User: The target is the MIB/HERC2 domain of the Caenorhabditis elegans E3 ubiquitin-protein ligase hecd-1.

Target sequence: RSRGSYKISESKSKVVRGKDWRWEDQDGGEGKFGRITSPPESGWVDVTWDNGNANSYRFGANGNFDIERVTST

Starting nanobody, numbered sequentially: EVQLLESGGGEVQPGGSLRLSCAASGFTLRESLMSWYRQAPGKQREWVSVILRAGSTLYAESVKGRFTISRDNAKNTLYLQMSSLRAEDTAVYYCAKNDPGKGIYDADYWGQGTLVTVKP

Advisor: The structures and binding outcomes here are all predicted, not measured.

User: The binder's Gly101, in CDR3, hydrogen-bonds through its backbone to target Gln26. Predict the direction in which Gly101Leu shifts affinity.

Advisor: Downward; predicted affinity drops. Leucine keeps that bond and rests against target Trp23, so the contacts don't explain the loss. The loop may need glycine's flexibility. The starting design remains the baseline.

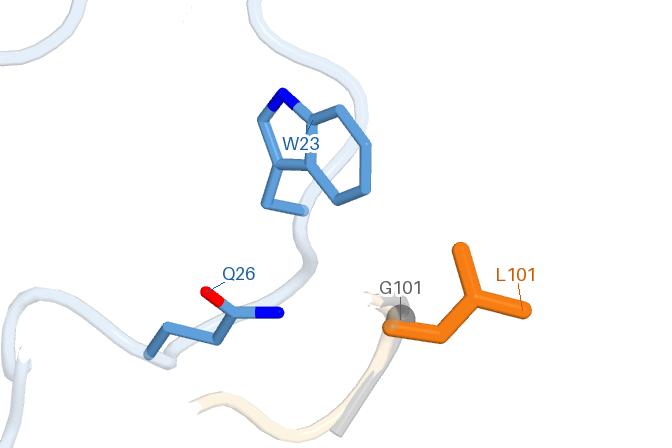
Gly101Leu beside target Trp23 and Gln26, with the old side chain gray, the new one orange and target residues blue. Each close-up shows one of several predicted models, with close polar atoms joined by dashes; the discussion ignores those that don't recur across predictions.

User: In CDR2, the backbone of binder Ala54 bonds to target Asp46. Which direction does binding move with Ala54Asn?

Advisor: Sharply downward, by prediction. The mutant cannot be placed reliably on the target, perhaps because this close backbone contact leaves little room for a larger side chain.

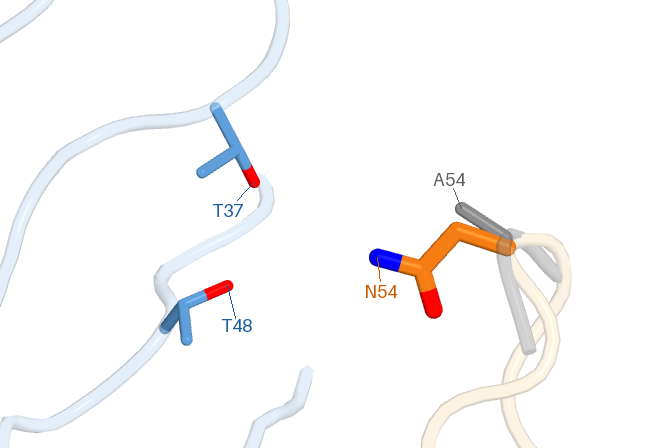
Ala54Asn with target Thr37 and Thr48, the old binder laid onto the new pose.

User: Binder Gly55 also bonds to target Asp46 through its backbone. How would binding shift with Gly55Lys?

Advisor: It is expected to hold level, so glycine stays. Lysine keeps the bond and forms a salt bridge with target Glu41, while binder Arg30 loses its own bridge to that residue. One charge pair may simply replace another.

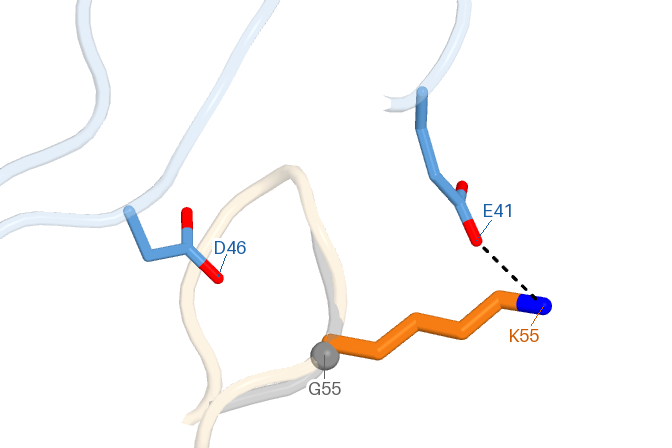
Gly55Lys with target Glu41 and Asp46.

User: Binder Gly103 grazes target Gln26, Asn53, Ala54 and Asn55, and binder Tyr105 grazes target Gly52 and Asn53. Tell me whether Gly103Tyr with Tyr105Gly binds better or worse than the baseline.

Advisor: Slightly better in the prediction, and this mutant becomes the baseline. Tyr103 only brushes target Gln26, and Gly105 makes no lasting contact. Nearby, binder Pro100 settles against target Trp44, and Gly101 takes over its backbone bond to target Asn55. The loop may sit better, though neither substitution can be credited alone.

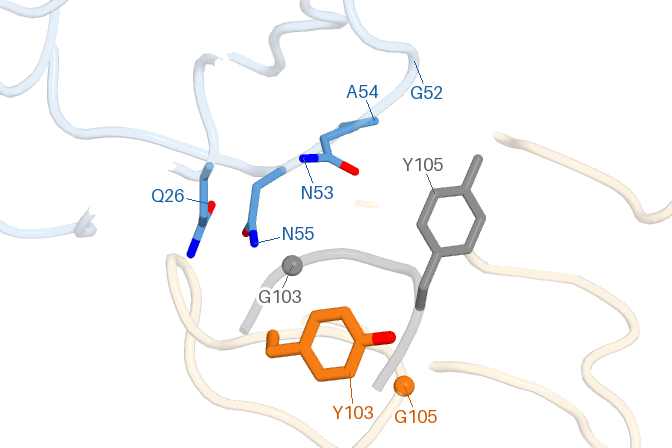
Gly103Tyr and Tyr105Gly with target Gln26, Gly52, Asn53, Ala54 and Asn55.

User: Binder Ser56 hydrogen-bonds to target Thr37 and Asp46. Does Ser56Tyr improve binding?

Advisor: No, modelled binding is worse. Tyrosine lies against both residues and makes backbone bonds to target Ser38 and Asp46, but the serine's side-chain bonds are gone. A short hydroxyl seems to suit this polar spot better than a ring.

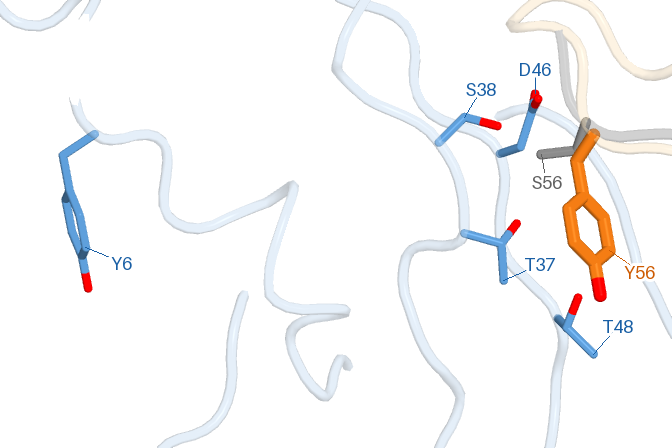
Ser56Tyr with target Thr37, Ser38 and Asp46.

User: Binder Arg53 leans on target Trp44 and makes a backbone bond to target Ser56. Predict how Arg53Leu shifts affinity.

Advisor: Downward; computed affinity falls. Leucine keeps both interactions, although binder Ala54 loses its contact with target Val45. Arginine's long, positively charged side chain may be the better partner for the tryptophan ring.

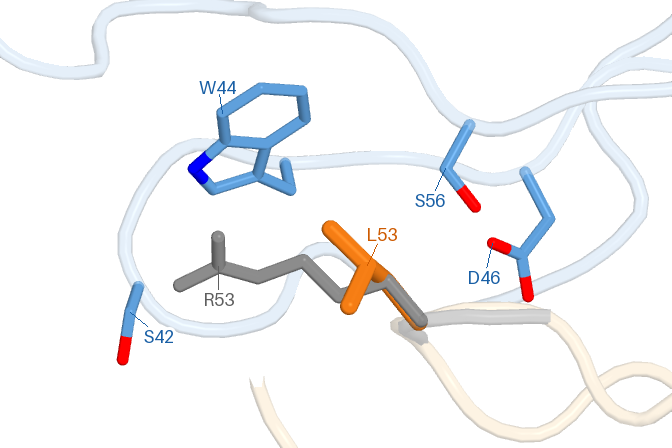
Arg53Leu with target Trp44, Asp46 and Ser56.

User: Binder Leu33 skims target Asn55 and Ser56, and the backbone of binder Lys102 bonds to that same Asn55. Which way does binding move with Leu33Ile plus Lys102Arg?

Advisor: Downward, in the model. Ile33 presses on target Ser56 and Arg102 keeps the backbone bond, but binder Arg30 loses target Glu41 and binder Gly101 loses its bond to target Asn55. Those losses may explain the drop, but this mutant cannot separate the two substitutions.

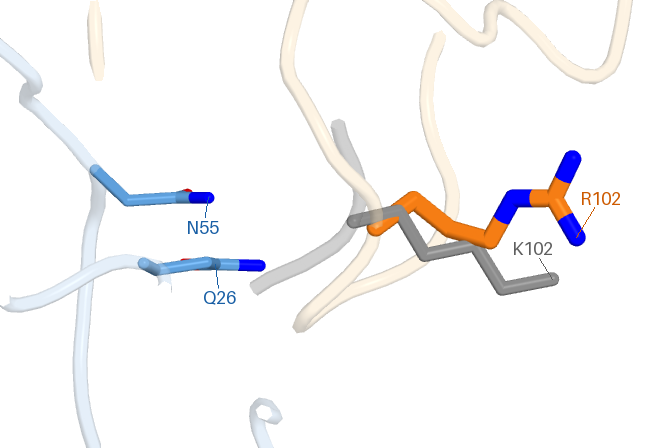
Lys102Arg with target Gln26 and Asn55.

User: How would binding shift if that lightly touching binder leucine changed alone, as Leu33Asn?

Advisor: It is predicted to strengthen, making this the new baseline. Asn33 hydrogen-bonds to target Asn55, and binder Leu58 now meets target Ala54, though binder Arg53 loses its backbone bond to target Ser56. An amide probably helps by offering the target's asparagine a polar partner, which leucine cannot.

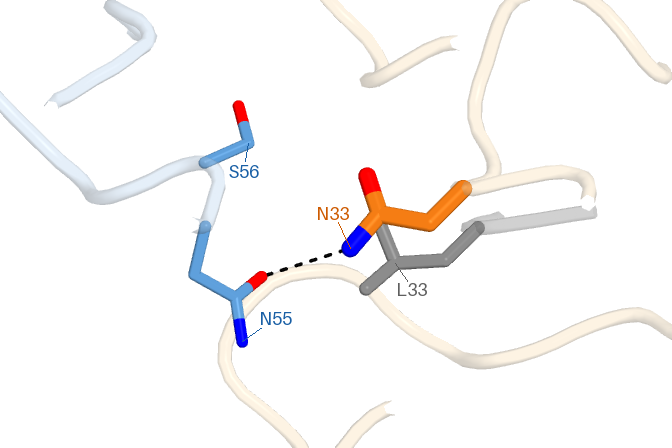
Leu33Asn with target Asn55 and Ser56.

User: Binder Lys102 still has its backbone bond to target Asn55. Is Lys102Arg alone better or worse than the baseline?

Advisor: Neither; predicted binding looks about equal, and lysine stays. The bond persists, as a backbone contact often does. This points to Leu33Ile as the likelier cause of the earlier pair's loss.

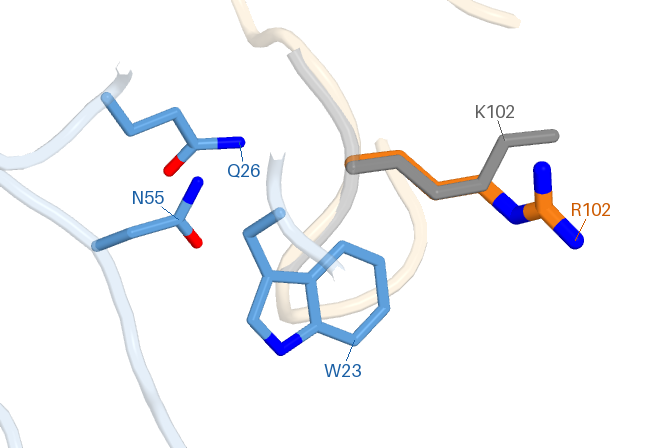
Lys102Arg with target Trp23, Gln26 and Asn55.

User: Binder Ser32 has no consistent target contact. Does Ser32Tyr together with Lys102Arg improve binding?

Advisor: No, computed binding stays about the same, and neither is kept. Tyr32 also finds no partner, and Arg102 holds the backbone bond. Binder Arg30 loses its salt bridge to target Glu41, which suggests that bridge is dispensable.

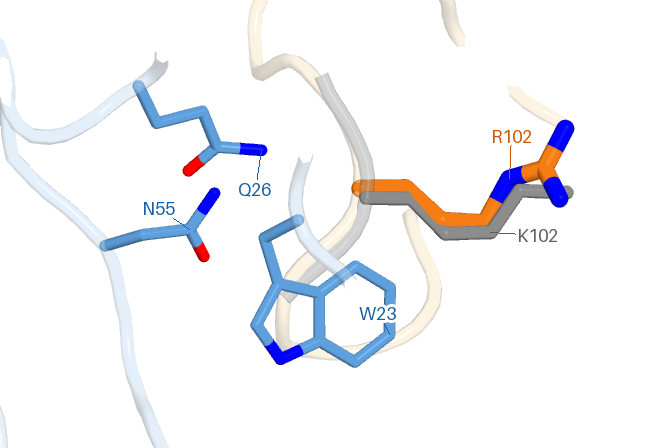
Lys102Arg in the double mutant, with target Trp23, Gln26 and Asn55.

User: Binder Ala54 sits against target Val45 and bonds to target Asp46, while binder Leu58 touches the target's own Ala54. Predict how Ala54His with Leu58Tyr shifts affinity.

Advisor: Steeply downward, by prediction, with no dependable pose to inspect. Either substitution could be responsible, but the result echoes Ala54Asn and fits a need for a small residue at binder position 54.

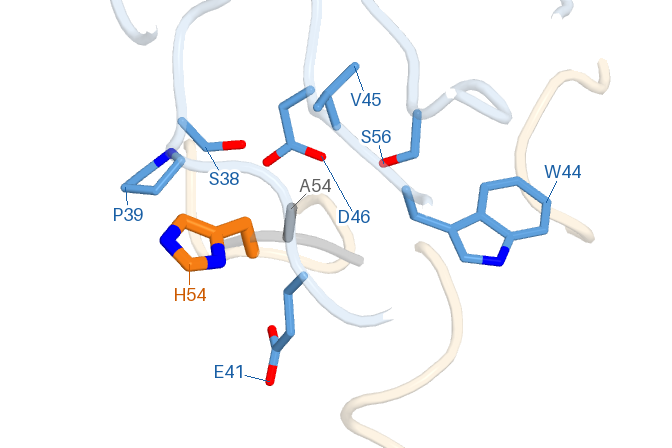
Ala54His with target Glu41, Trp44, Val45 and Asp46.

User: Binder Tyr103 only brushes target Gln26 and Asn55, next to the backbone bond from Lys102. Which direction does binding move with Lys102Arg plus Tyr103Gly?

Advisor: Downward, as modelled. Contacts at both positions are essentially unchanged, and binder Arg30 loses its salt bridge. Since Lys102Arg alone is neutral, removing the tyrosine is the likely cause. The contacts explain little; tyrosine may steady the loop.

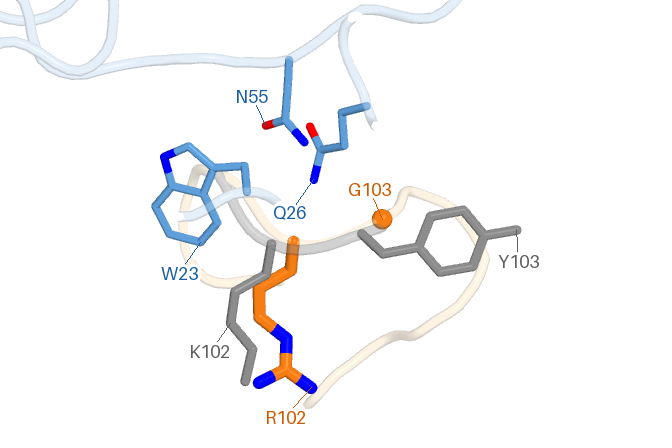
Lys102Arg and Tyr103Gly with target Trp23, Gln26 and Asn55.

User: Binder Arg53 rests on target Trp44, and binder Tyr59 has no stable contact. How would binding shift with Arg53Asp and Tyr59Gln?

Advisor: It is expected to weaken greatly, and no trustworthy pose emerges. Aspartate would put a short, negative side chain near target Glu41 and Asp46, so repulsion is plausible, though Tyr59Gln may contribute.

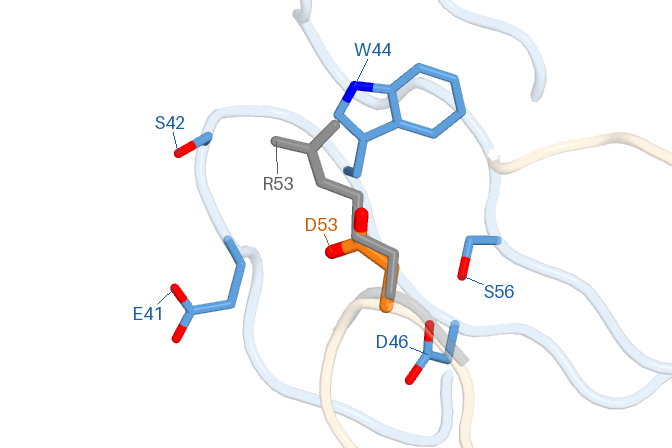
Arg53Asp with target Glu41, Trp44 and Asp46.

User: Binder Asn33 hydrogen-bonds to target Asn55. Tell me whether Asn33Ser is better or worse than the baseline.

Advisor: Far worse, in the prediction. Serine loses that bond and only grazes target Ser56. Binder Arg30, Leu58 and Pro100 also lose contacts. Polarity alone seems insufficient, and the position probably needs asparagine's reach and amide group.

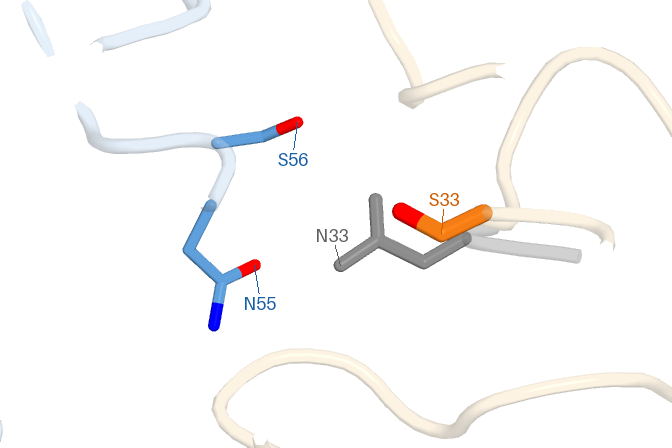
Asn33Ser with target Asn55 and Ser56.

User: The backbone of binder Gly101 now bonds to target Gln26, Asn55 and Ser56. Does Gly101Phe improve binding?

Advisor: No, it is predicted to bind worse. Phenylalanine reaches target Trp23, but those bonds vanish, as does the one from binder Lys102. As with leucine, touching the tryptophan brings no net gain, and glycine probably lets the loop fit best.

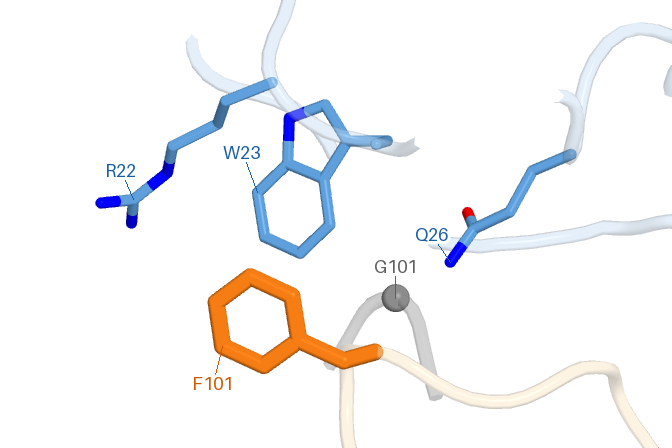
Gly101Phe with target Arg22, Trp23 and Gln26, the old binder laid onto the new pose.

User: Binder Pro100 lies against target Trp44. Predict the direction in which Pro100Gln shifts affinity.

Advisor: Downward; modelled affinity drops. Glutamine touches target Trp23 and Trp44 and bonds to target Gln26, Asn55 and Ser56, but binder Gly101 loses its bonds to Gln26 and Asn55. Proline's rigidity may position its neighbor in a way the added contacts cannot replace.

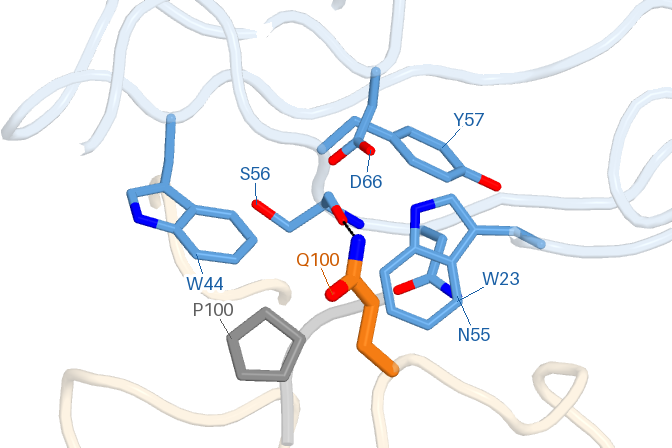
Pro100Gln with target Trp23, Trp44, Asn55 and Ser56.

User: Binder Lys102 reaches target Asn55 through its backbone. Which direction does binding move with Lys102Gly?

Advisor: Nowhere; the prediction stays flat. The bond survives without a side chain, suggesting that lysine's charge and length add little.

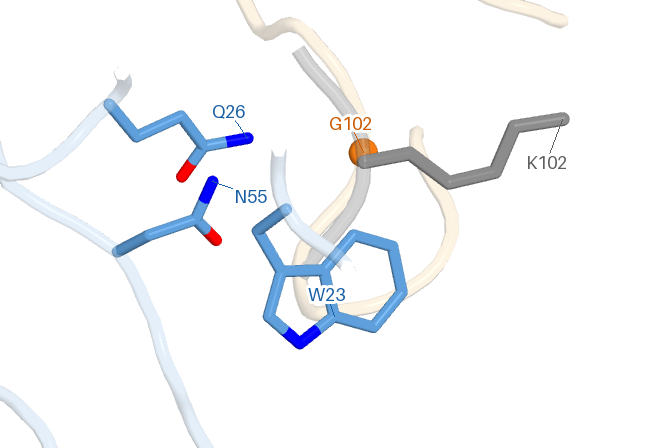
Lys102Gly with target Trp23, Gln26 and Asn55.

User: How would binding shift with Lys102Met at that same backbone contact?

Advisor: No shift is expected, so the baseline keeps lysine. Methionine makes the same bond to target Asn55, again implying that the backbone does the work.

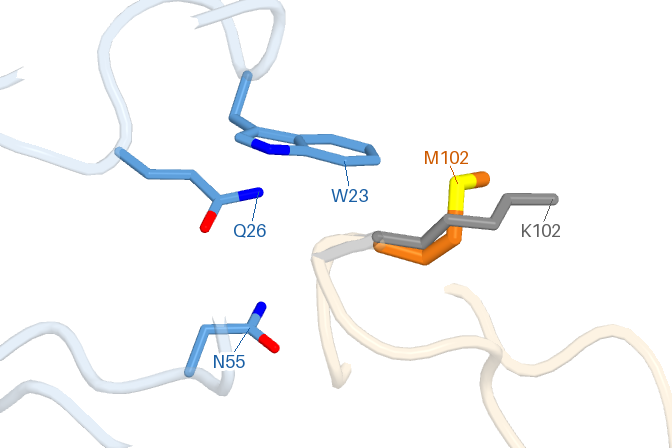
Lys102Met with target Trp23, Gln26 and Asn55.

User: Binder Ala107 makes no sustained contact with the target. Is Ala107Val better or worse than the baseline?

Advisor: Slightly better, by prediction, and it is kept. Valine makes no sustained contact either, so the interface doesn't explain the gain. It might help support CDR3.

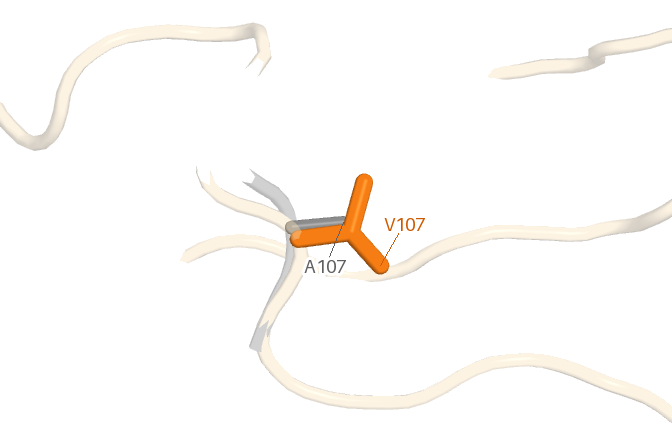
Ala107Val, with no target residue close enough to draw.

User: Which design is best overall?

Advisor: The one carrying Leu33Asn, Gly103Tyr, Tyr105Gly and Ala107Val. It is predicted to bind far better than the starting nanobody, with moderate confidence in the modelled interface.

Its sequence: EVQLLESGGGEVQPGGSLRLSCAASGFTLRESNMSWYRQAPGKQREWVSVILRAGSTLYAESVKGRFTISRDNAKNTLYLQMSSLRAEDTAVYYCAKNDPGKYIGDVDYWGQGTLVTVKP

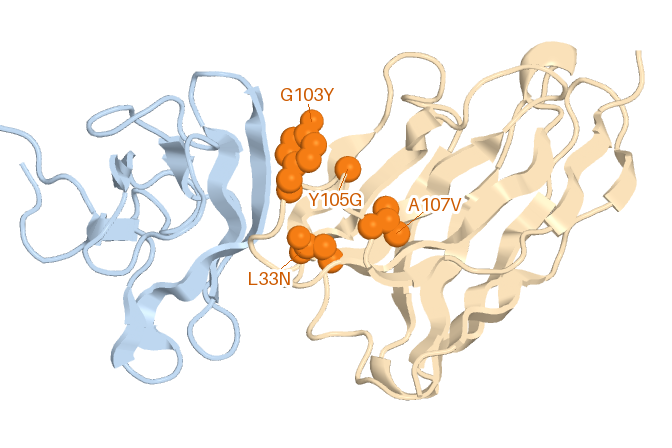
The final complex, with the target pale blue, the binder pale orange and side chains that differ from the start as orange spheres.

User: What does this target want from a binder?

Advisor: The predictions favor close backbone contacts supported by a few well-matched side chains. In CDR1, that means Asn33 bonding to target Asn55. In CDR2, it means Arg53 against target Trp44, a small Ala54 against target Val45, backbone bonds from positions 54 to 56 to target Asp46, and the binder's Ser56 hydroxyl bonding to target Thr37 and Asp46.

In CDR3, they favor Pro100 on target Trp44 and Gly101 bonding to target Gln26, Asn55 and Ser56. Binder Tyr103 and, slightly, Val107 seem to help indirectly, while position 102 tolerates varied side chains.

They argue against enlarging binder positions 54, 56 and 101, shortening Asn33, replacing Pro100, or giving up the arginine at 53. Added contact with target Trp23 brings no predicted benefit in these mutants, so preserving the hydrogen bonds around target Asp46 and Asn55 looks like the better priority.